Ranking nanobody variants against a PTS EIIA type-4 domain-containing protein

The target was a PTS EIIA type-4 domain-containing protein from Mycoplasmopsis.

Target sequence: MKYRVLIIGHAEFPQGVRSFLEFVGGFEEGIQHFFINDEHPTNELREKLEAYFADDTPTLVFADLPGGSPHITIVDYLSTAQKKNVLVYAGLSVALMLDLTFKALIFGANDHAEMVEYCKEKFENLNRFSMQNIF

Starting nanobody, numbered sequentially along the chain: QVQLQESGGGLVQAGGSLRLSCAASGFTYRPSRTGWYRQAPGKEREFVAAILQFGRLYRADSVKGRFTISRDNAKNTVYLQMNSLKPEDTAVYYCAAAAPAGGEAARYWGQGTQVTVSS

Backbone model:
Amino acid sequence: MKYRVLIIGHAEFPQGVRSFLEFVGGFEEGIQHFFINDEHPTNELREKLEAYFADDTPTLVFADLPGGSPHITIVDYLSTAQKKNVLVYAGLSVALMLDLTFKALIFGANDHAEMVEYCKEKFENLNRFSMQNIF
Amino acid sequence: QVQLQESGGGLVQAGGSLRLSCAASGFTYRPSRTGWYRQAPGKEREFVAAILQFGRLYRADSVKGRFTISRDNAKNTVYLQMNSLKPEDTAVYYCAAAAPAGGEAARYWGQGTQVTVSS
């Protein structure tokens, strides 16, 4: 099964992430973004999430900041609504997001467990290598 | 008038090799992604491999270690080197290219080339 991609976060950053993925990865569809700012507060984001997740389409979510209002809002919503086949990744690496978007939109997964393991393996390998080389 | 022209398909025995070529013309800018899909009779089309404009590569797990994708920018041609071929690799192979999104649904397809792997 394939996953759609949703990007959530602060200000214009989610739109910039979407633009990057579409330009560099060549994705013509399957990516959506929502954001918060002073004019579009967290309760408005909650309403958009409720509408977006009205169906059961498998979804990979990128949240810009771990523990930020967008991240907390989607985790709370998904738990309350008991949505399945949704994976939330917070703390953005552009290389990781590109690879995970290919998995979501192009490769797909046999089931949600495969998608979860793929994301975990990619995250661990990327971060481990980068930390070793910095010091 | 964007065109993608595949070549290099044919009949080969299991364990053999083939090299597919996809020559691209008519693009104003290089596509963001160029690659290969395949479709066996009675099955859905599946992704095989792609190369991004800036060099990053992706391959399906079923072909890792056996297929290699590469590009010659001077010839505007993308290659799929297929080694250790199996009967399960028998399919029509399509070259595909994608432009950046932005309200443009710009995916282009070649006519396809038959690859047949005999036992």

All structures and outcomes here were computed from models of the binding interface, and none was measured.

1. The first round put methionine in place of Tyr58 in the nanobody's CDR2, and predicted binding was far weaker. The tyrosine had hydrogen-bonded to target Asp99 and packed against Asp99, Phe102 and Phe107. The variant could not be placed reliably on the target, so its contacts were unknown. Methionine is hydrophobic but has neither a ring nor a hydroxyl, which probably made it a poor match for this partly aromatic, partly acidic patch. The starting design remained the reference, the best design so far.

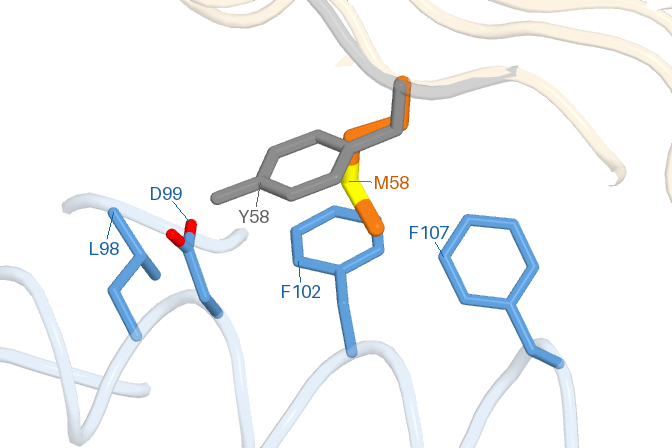
Methionine (orange) in place of Tyr58 (gray), overlaid on the earlier pose, with target Asp99, Phe102 and Phe107 in blue. In every panel, a dashed line is a polar contact in that particular model; some don't hold up in repeat predictions, and the text doesn't count them.

2. Arginine in place of Ser32, in CDR1, was predicted to bind better. The serine had formed a hydrogen bond to the backbone of target Phe23, whereas the arginine lay against both Phe23 and Gly26. Its longer side chain may have covered enough surface to outweigh the loss of that bond and of a contact between binder Pro100 and target Phe23. The variant with Arg32 became the reference.

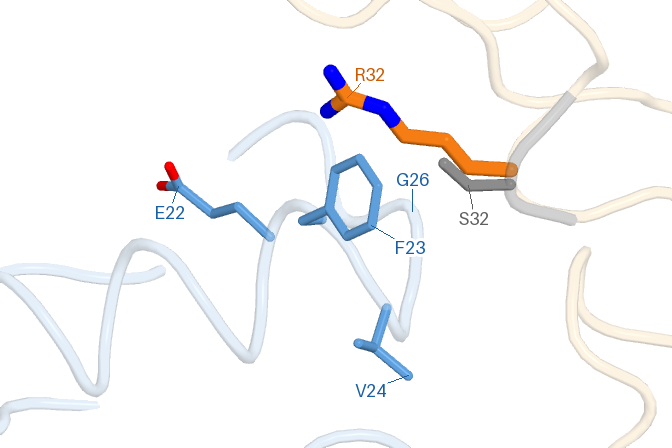
Arginine in place of Ser32, with target Glu22, Phe23, Val24 and Gly26.

3. With lysine in place of Tyr58, predicted binding was greatly reduced. No dependable complex emerged. Lysine could in principle pair with target Asp99, but a flexible, charged chain was apparently no substitute for a ring resting against target Phe102 and Phe107. Tyr58 was kept.

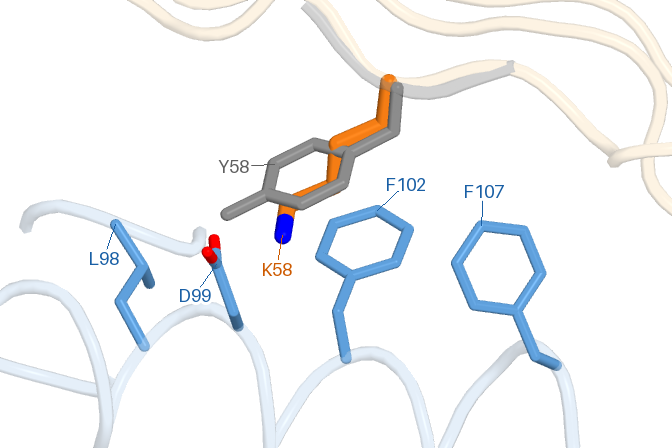
Lysine in place of Tyr58, overlaid on the earlier pose beside target Asp99, Phe102 and Phe107.

4. This round combined glycine in place of Arg32 with leucine in place of Phe54 in CDR2. The pair underperformed badly in silico and was dropped. Both original residues had touched target Phe23, and Arg32 had also reached Gly26. The variant's position on the target was uncertain. Removing one side chain and shrinking the other plausibly left Phe23 poorly covered, though the two effects could not be separated.

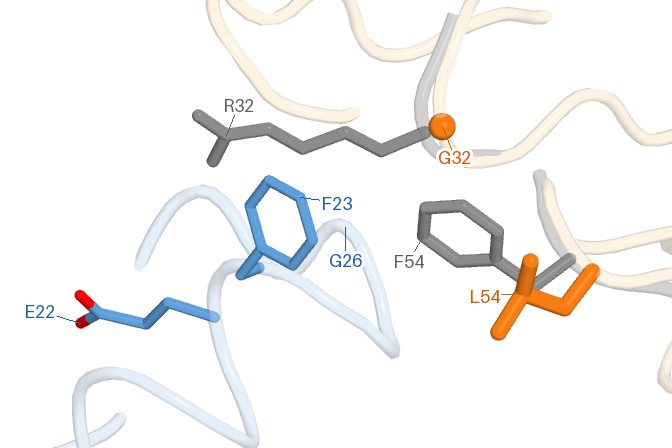
Glycine in place of Arg32 and leucine in place of Phe54, superimposed on the earlier pose with target Glu22, Phe23 and Gly26.

5. Valine in place of Arg32, together with tyrosine in place of Leu52 in CDR2, was predicted to be strongly deleterious. Leu52 had fitted against target Val24, Gly25 and Phe102, and the variant gave no trustworthy pose for comparison. A bulky tyrosine may have crowded that spot, or the short valine may have failed to span target Phe23 and Gly26. Neither mutation was retained.

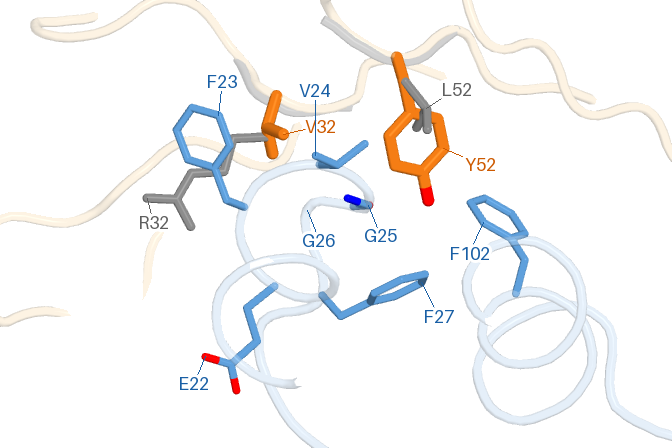
Tyrosine in place of Leu52 and valine in place of Arg32, laid onto the earlier pose near target Phe23, Val24, Gly25 and Phe102.

6. A variant with tyrosine in place of Arg33 in CDR1 and arginine in place of Tyr58 was predicted to bind far worse. Arg33 had hydrogen-bonded to the backbone of target Gly25 and Gly26, formed a salt bridge with Glu28 and leaned on Phe102. Tyrosine has neither the charge nor the multiple hydrogen-bond donors for that role. However, the ring at binder position 58 was also gone, and without a credible pose either change could have been responsible. The reference stood.

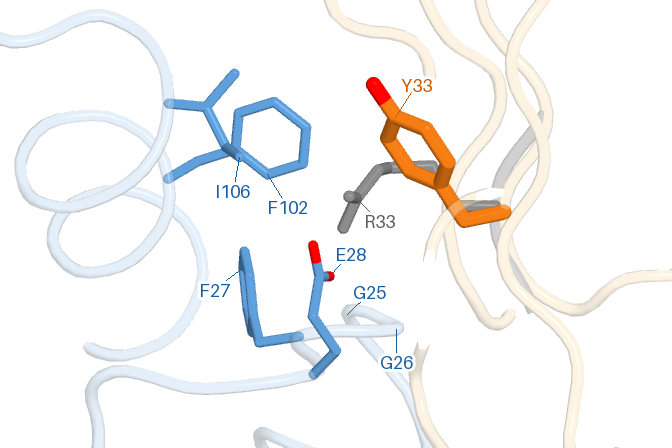
Tyrosine in place of Arg33, overlaid on the earlier pose with target Gly25, Gly26, Glu28 and Phe102.

7. Next came serine in place of Arg32 and phenylalanine in place of Tyr58. Predicted binding was much weaker, and the variant, which had no convincing placement, was set aside. Restoring Ser32 meant that it differed from the starting design only by the hydroxyl of Tyr58. Since the starting design had formed a defined interface, this suggested that the hydrogen bond to target Asp99 mattered and that a ring alone was insufficient.

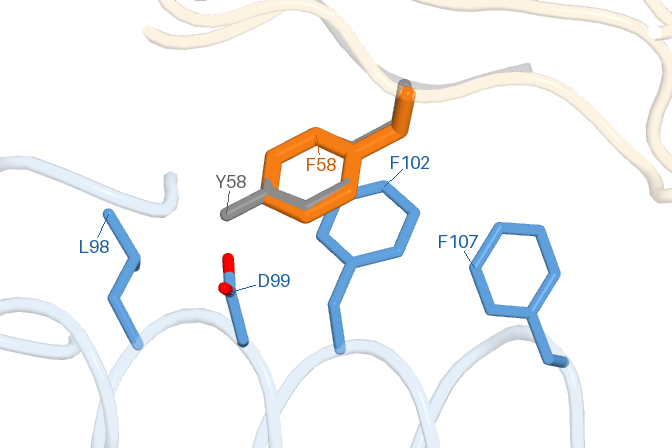
Phenylalanine in place of Tyr58, with target Leu98, Asp99, Phe102 and Phe107.

8. Tyrosine went in place of both Arg32 and the CDR2 residue Arg56, and predicted binding was sharply reduced. Arg56 had formed a salt bridge with target Asp99, which a neutral tyrosine cannot reproduce. A rigid ring at binder position 32 may also have suited target Phe23 and Gly26 less well than flexible arginine. The modelled complex was too uncertain to distinguish these explanations, and both arginines stayed.

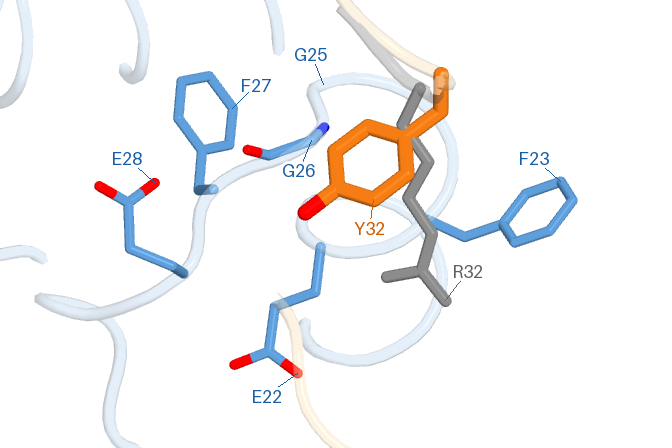
Tyrosine in place of Arg32, superimposed on the earlier pose near target Phe23, Gly26 and Phe27.

9. Serine in place of Tyr29 in CDR1, with threonine in place of Ala105 in CDR3, outperformed the reference in silico. Position 29 had no consistent contact with the target before or after. Ala105 had packed against target Glu28, and the larger, branched threonine reached Phe27 as well. That added packing was a plausible source of the gain, although neither mutation was tested alone. Both entered the reference.

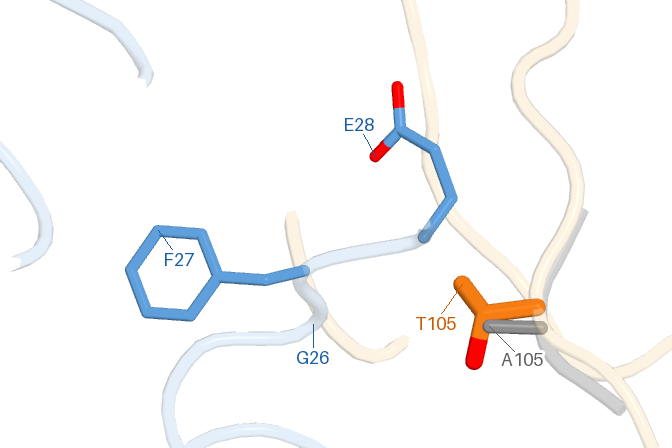
Threonine in place of Ala105, with target Gly26, Phe27 and Glu28.

10. This round paired valine in place of Arg32 with phenylalanine in place of the binder's Arg107, in CDR3. The combination was predicted to be highly deleterious. Arg107 had rested against target Glu28 and formed a salt bridge with it, so phenylalanine removed a charge partner for that acid. Valine may again have been too short at position 32. No reliable pose was available to check either idea, and the reference was unchanged.

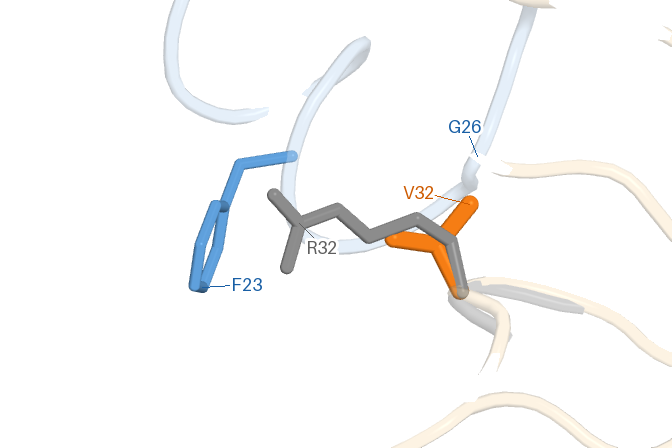
Valine in place of Arg32, laid onto the earlier pose beside target Phe23 and Gly26.

11. With glycine in place of Arg33 and phenylalanine in place of Tyr58, the nanobody was predicted to bind much worse. How it would sit on the target was unresolved. Glycine removed the side chain that had linked target Gly25, Gly26, Glu28 and Phe102, while phenylalanine lacked a hydroxyl for Asp99. Polar contacts probably suffered at both sites, and the pair was discarded.

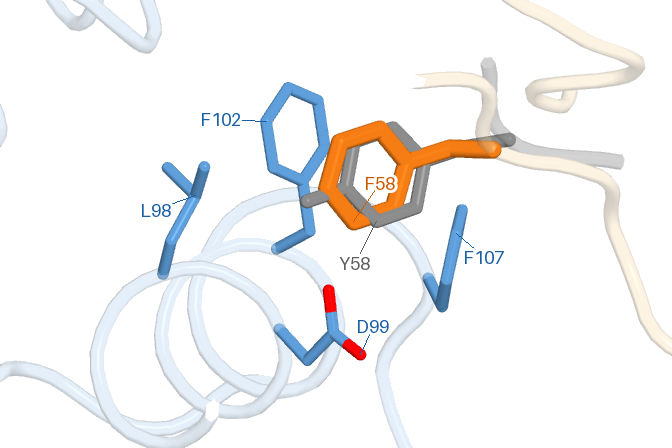
Phenylalanine in place of Tyr58, beside target Asp99, Phe102 and Phe107.

12. Two CDR2 mutations, threonine in place of Arg56 and serine in place of Arg59, left predicted binding far weaker. Thr56 made no lasting contact, so the salt bridge to target Asp99 disappeared, and binder Tyr58 lost its hydrogen bond to the same residue. Position 59 only grazed target Phe107 with either side chain. Losing both polar links to Asp99 was the likeliest explanation, though a role for Ser59 could not be excluded. Neither mutation was carried forward.

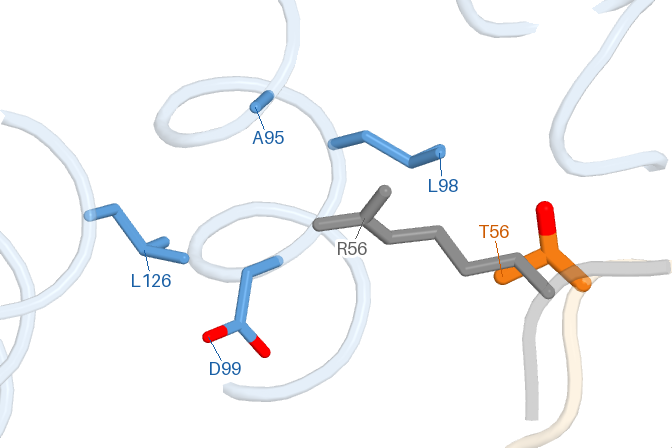
Threonine in place of Arg56, with target Ala95, Leu98 and Asp99.

13. Tyrosine in place of Arg33 and histidine in place of binder Arg107 underperformed in silico by a wide margin. Both arginines had formed salt bridges with target Glu28. Tyrosine is neutral and histidine is mostly so at physiological pH, so the acid probably lost both charge partners, although the variant's pose was too doubtful to show this. The arginines were retained.

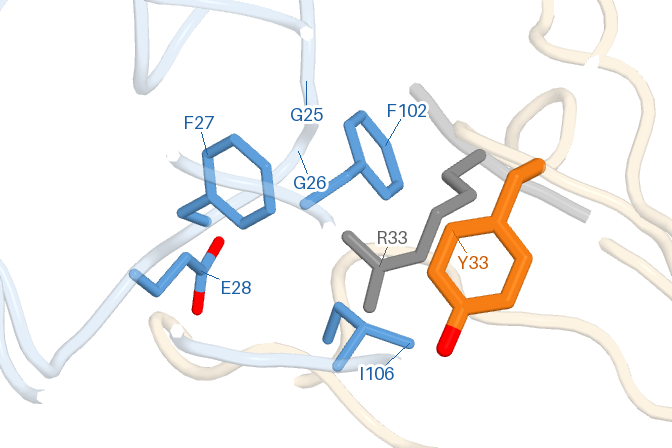
Tyrosine in place of Arg33, with target Gly25, Gly26, Glu28 and Phe102.

14. Tyrosine in place of Arg59 was tried with isoleucine in place of Thr105, and predicted binding was reduced. Tyr59 brushed target Phe107 as the arginine had, and Ile105 kept the packing against target Phe27 and Glu28. The contacts therefore did not explain the decline. The reference kept Arg59 and Thr105.

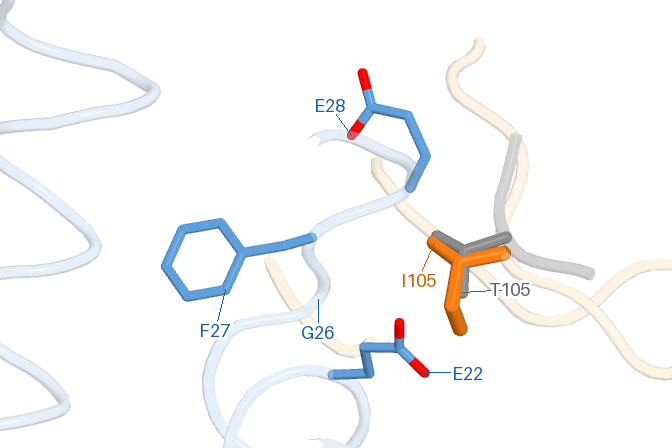
Isoleucine in place of Thr105, with target Gly26, Phe27 and Glu28.

15. In CDR3, leucine in place of Pro100 and lysine in place of Ala106 improved predicted binding. Neither residue at position 100 engaged the target consistently, and position 106 stayed in only marginal contact with target Glu28. Elsewhere, binder Arg33 gained packing against target Ile106. Replacing proline may have let the loop settle differently, or lysine may have added a favorable charge near Glu28, but the direct contacts established neither. Both mutations joined the reference.

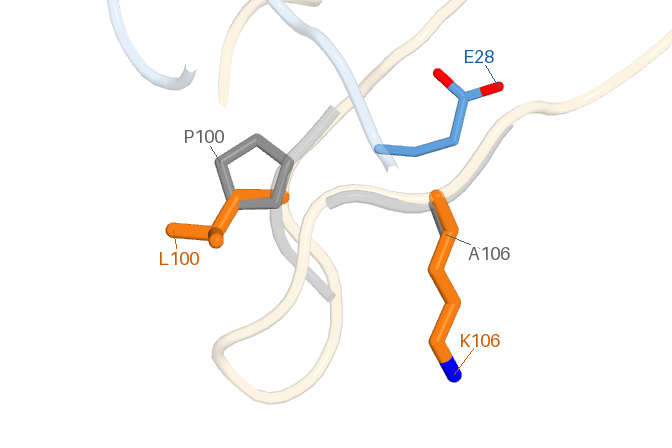
Lysine in place of Ala106 and leucine in place of Pro100, with target Glu28.

The best design overall came from round 15 and carried Ser29, Arg32, Leu100, Thr105 and Lys106. It was predicted to bind far better than the starting nanobody, and its interface was modelled with confidence.

Final sequence: QVQLQESGGGLVQAGGSLRLSCAASGFTSRPRRTGWYRQAPGKEREFVAAILQFGRLYRADSVKGRFTISRDNAKNTVYLQMNSLKPEDTAVYYCAAAALAGGETKRYWGQGTQVTVSS

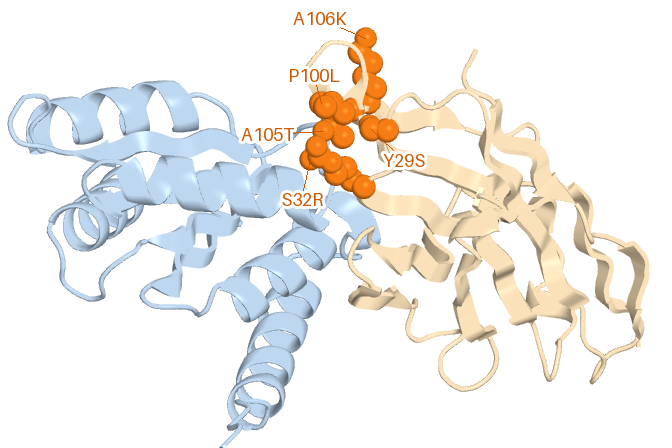
The whole final complex, with the target in pale blue, the binder in pale orange and the side chains that differ from the start as orange spheres.

Taken together, the predictions favored a binder that supplied partners for two target acids. Asp99 was best served by arginine at binder position 56 and tyrosine at 58, with both its ring and its hydroxyl. Glu28 was met by arginines at binder positions 33 and 107, with Arg33 also bonding to the backbone of target Gly25 and Gly26.

Around these polar contacts, the models favored close packing. Binder Phe47, which was never varied, covered target Phe102, Ile106 and Phe107, while the aliphatic binder Leu52 lay against target Val24 and Gly25. Target Phe23 was covered by the binder's aromatic Phe54 and long Arg32, and target Gly26, Phe27 and Glu28 by its small, branched Thr105.

The predictions argued most directly against replacing Tyr58. They also disfavored every variant that removed the positive charge at binder position 33, 56 or 107, exchanged Arg32 for a short or aromatic residue, enlarged Leu52 or shrank Phe54, although those mutations were only tested in pairs.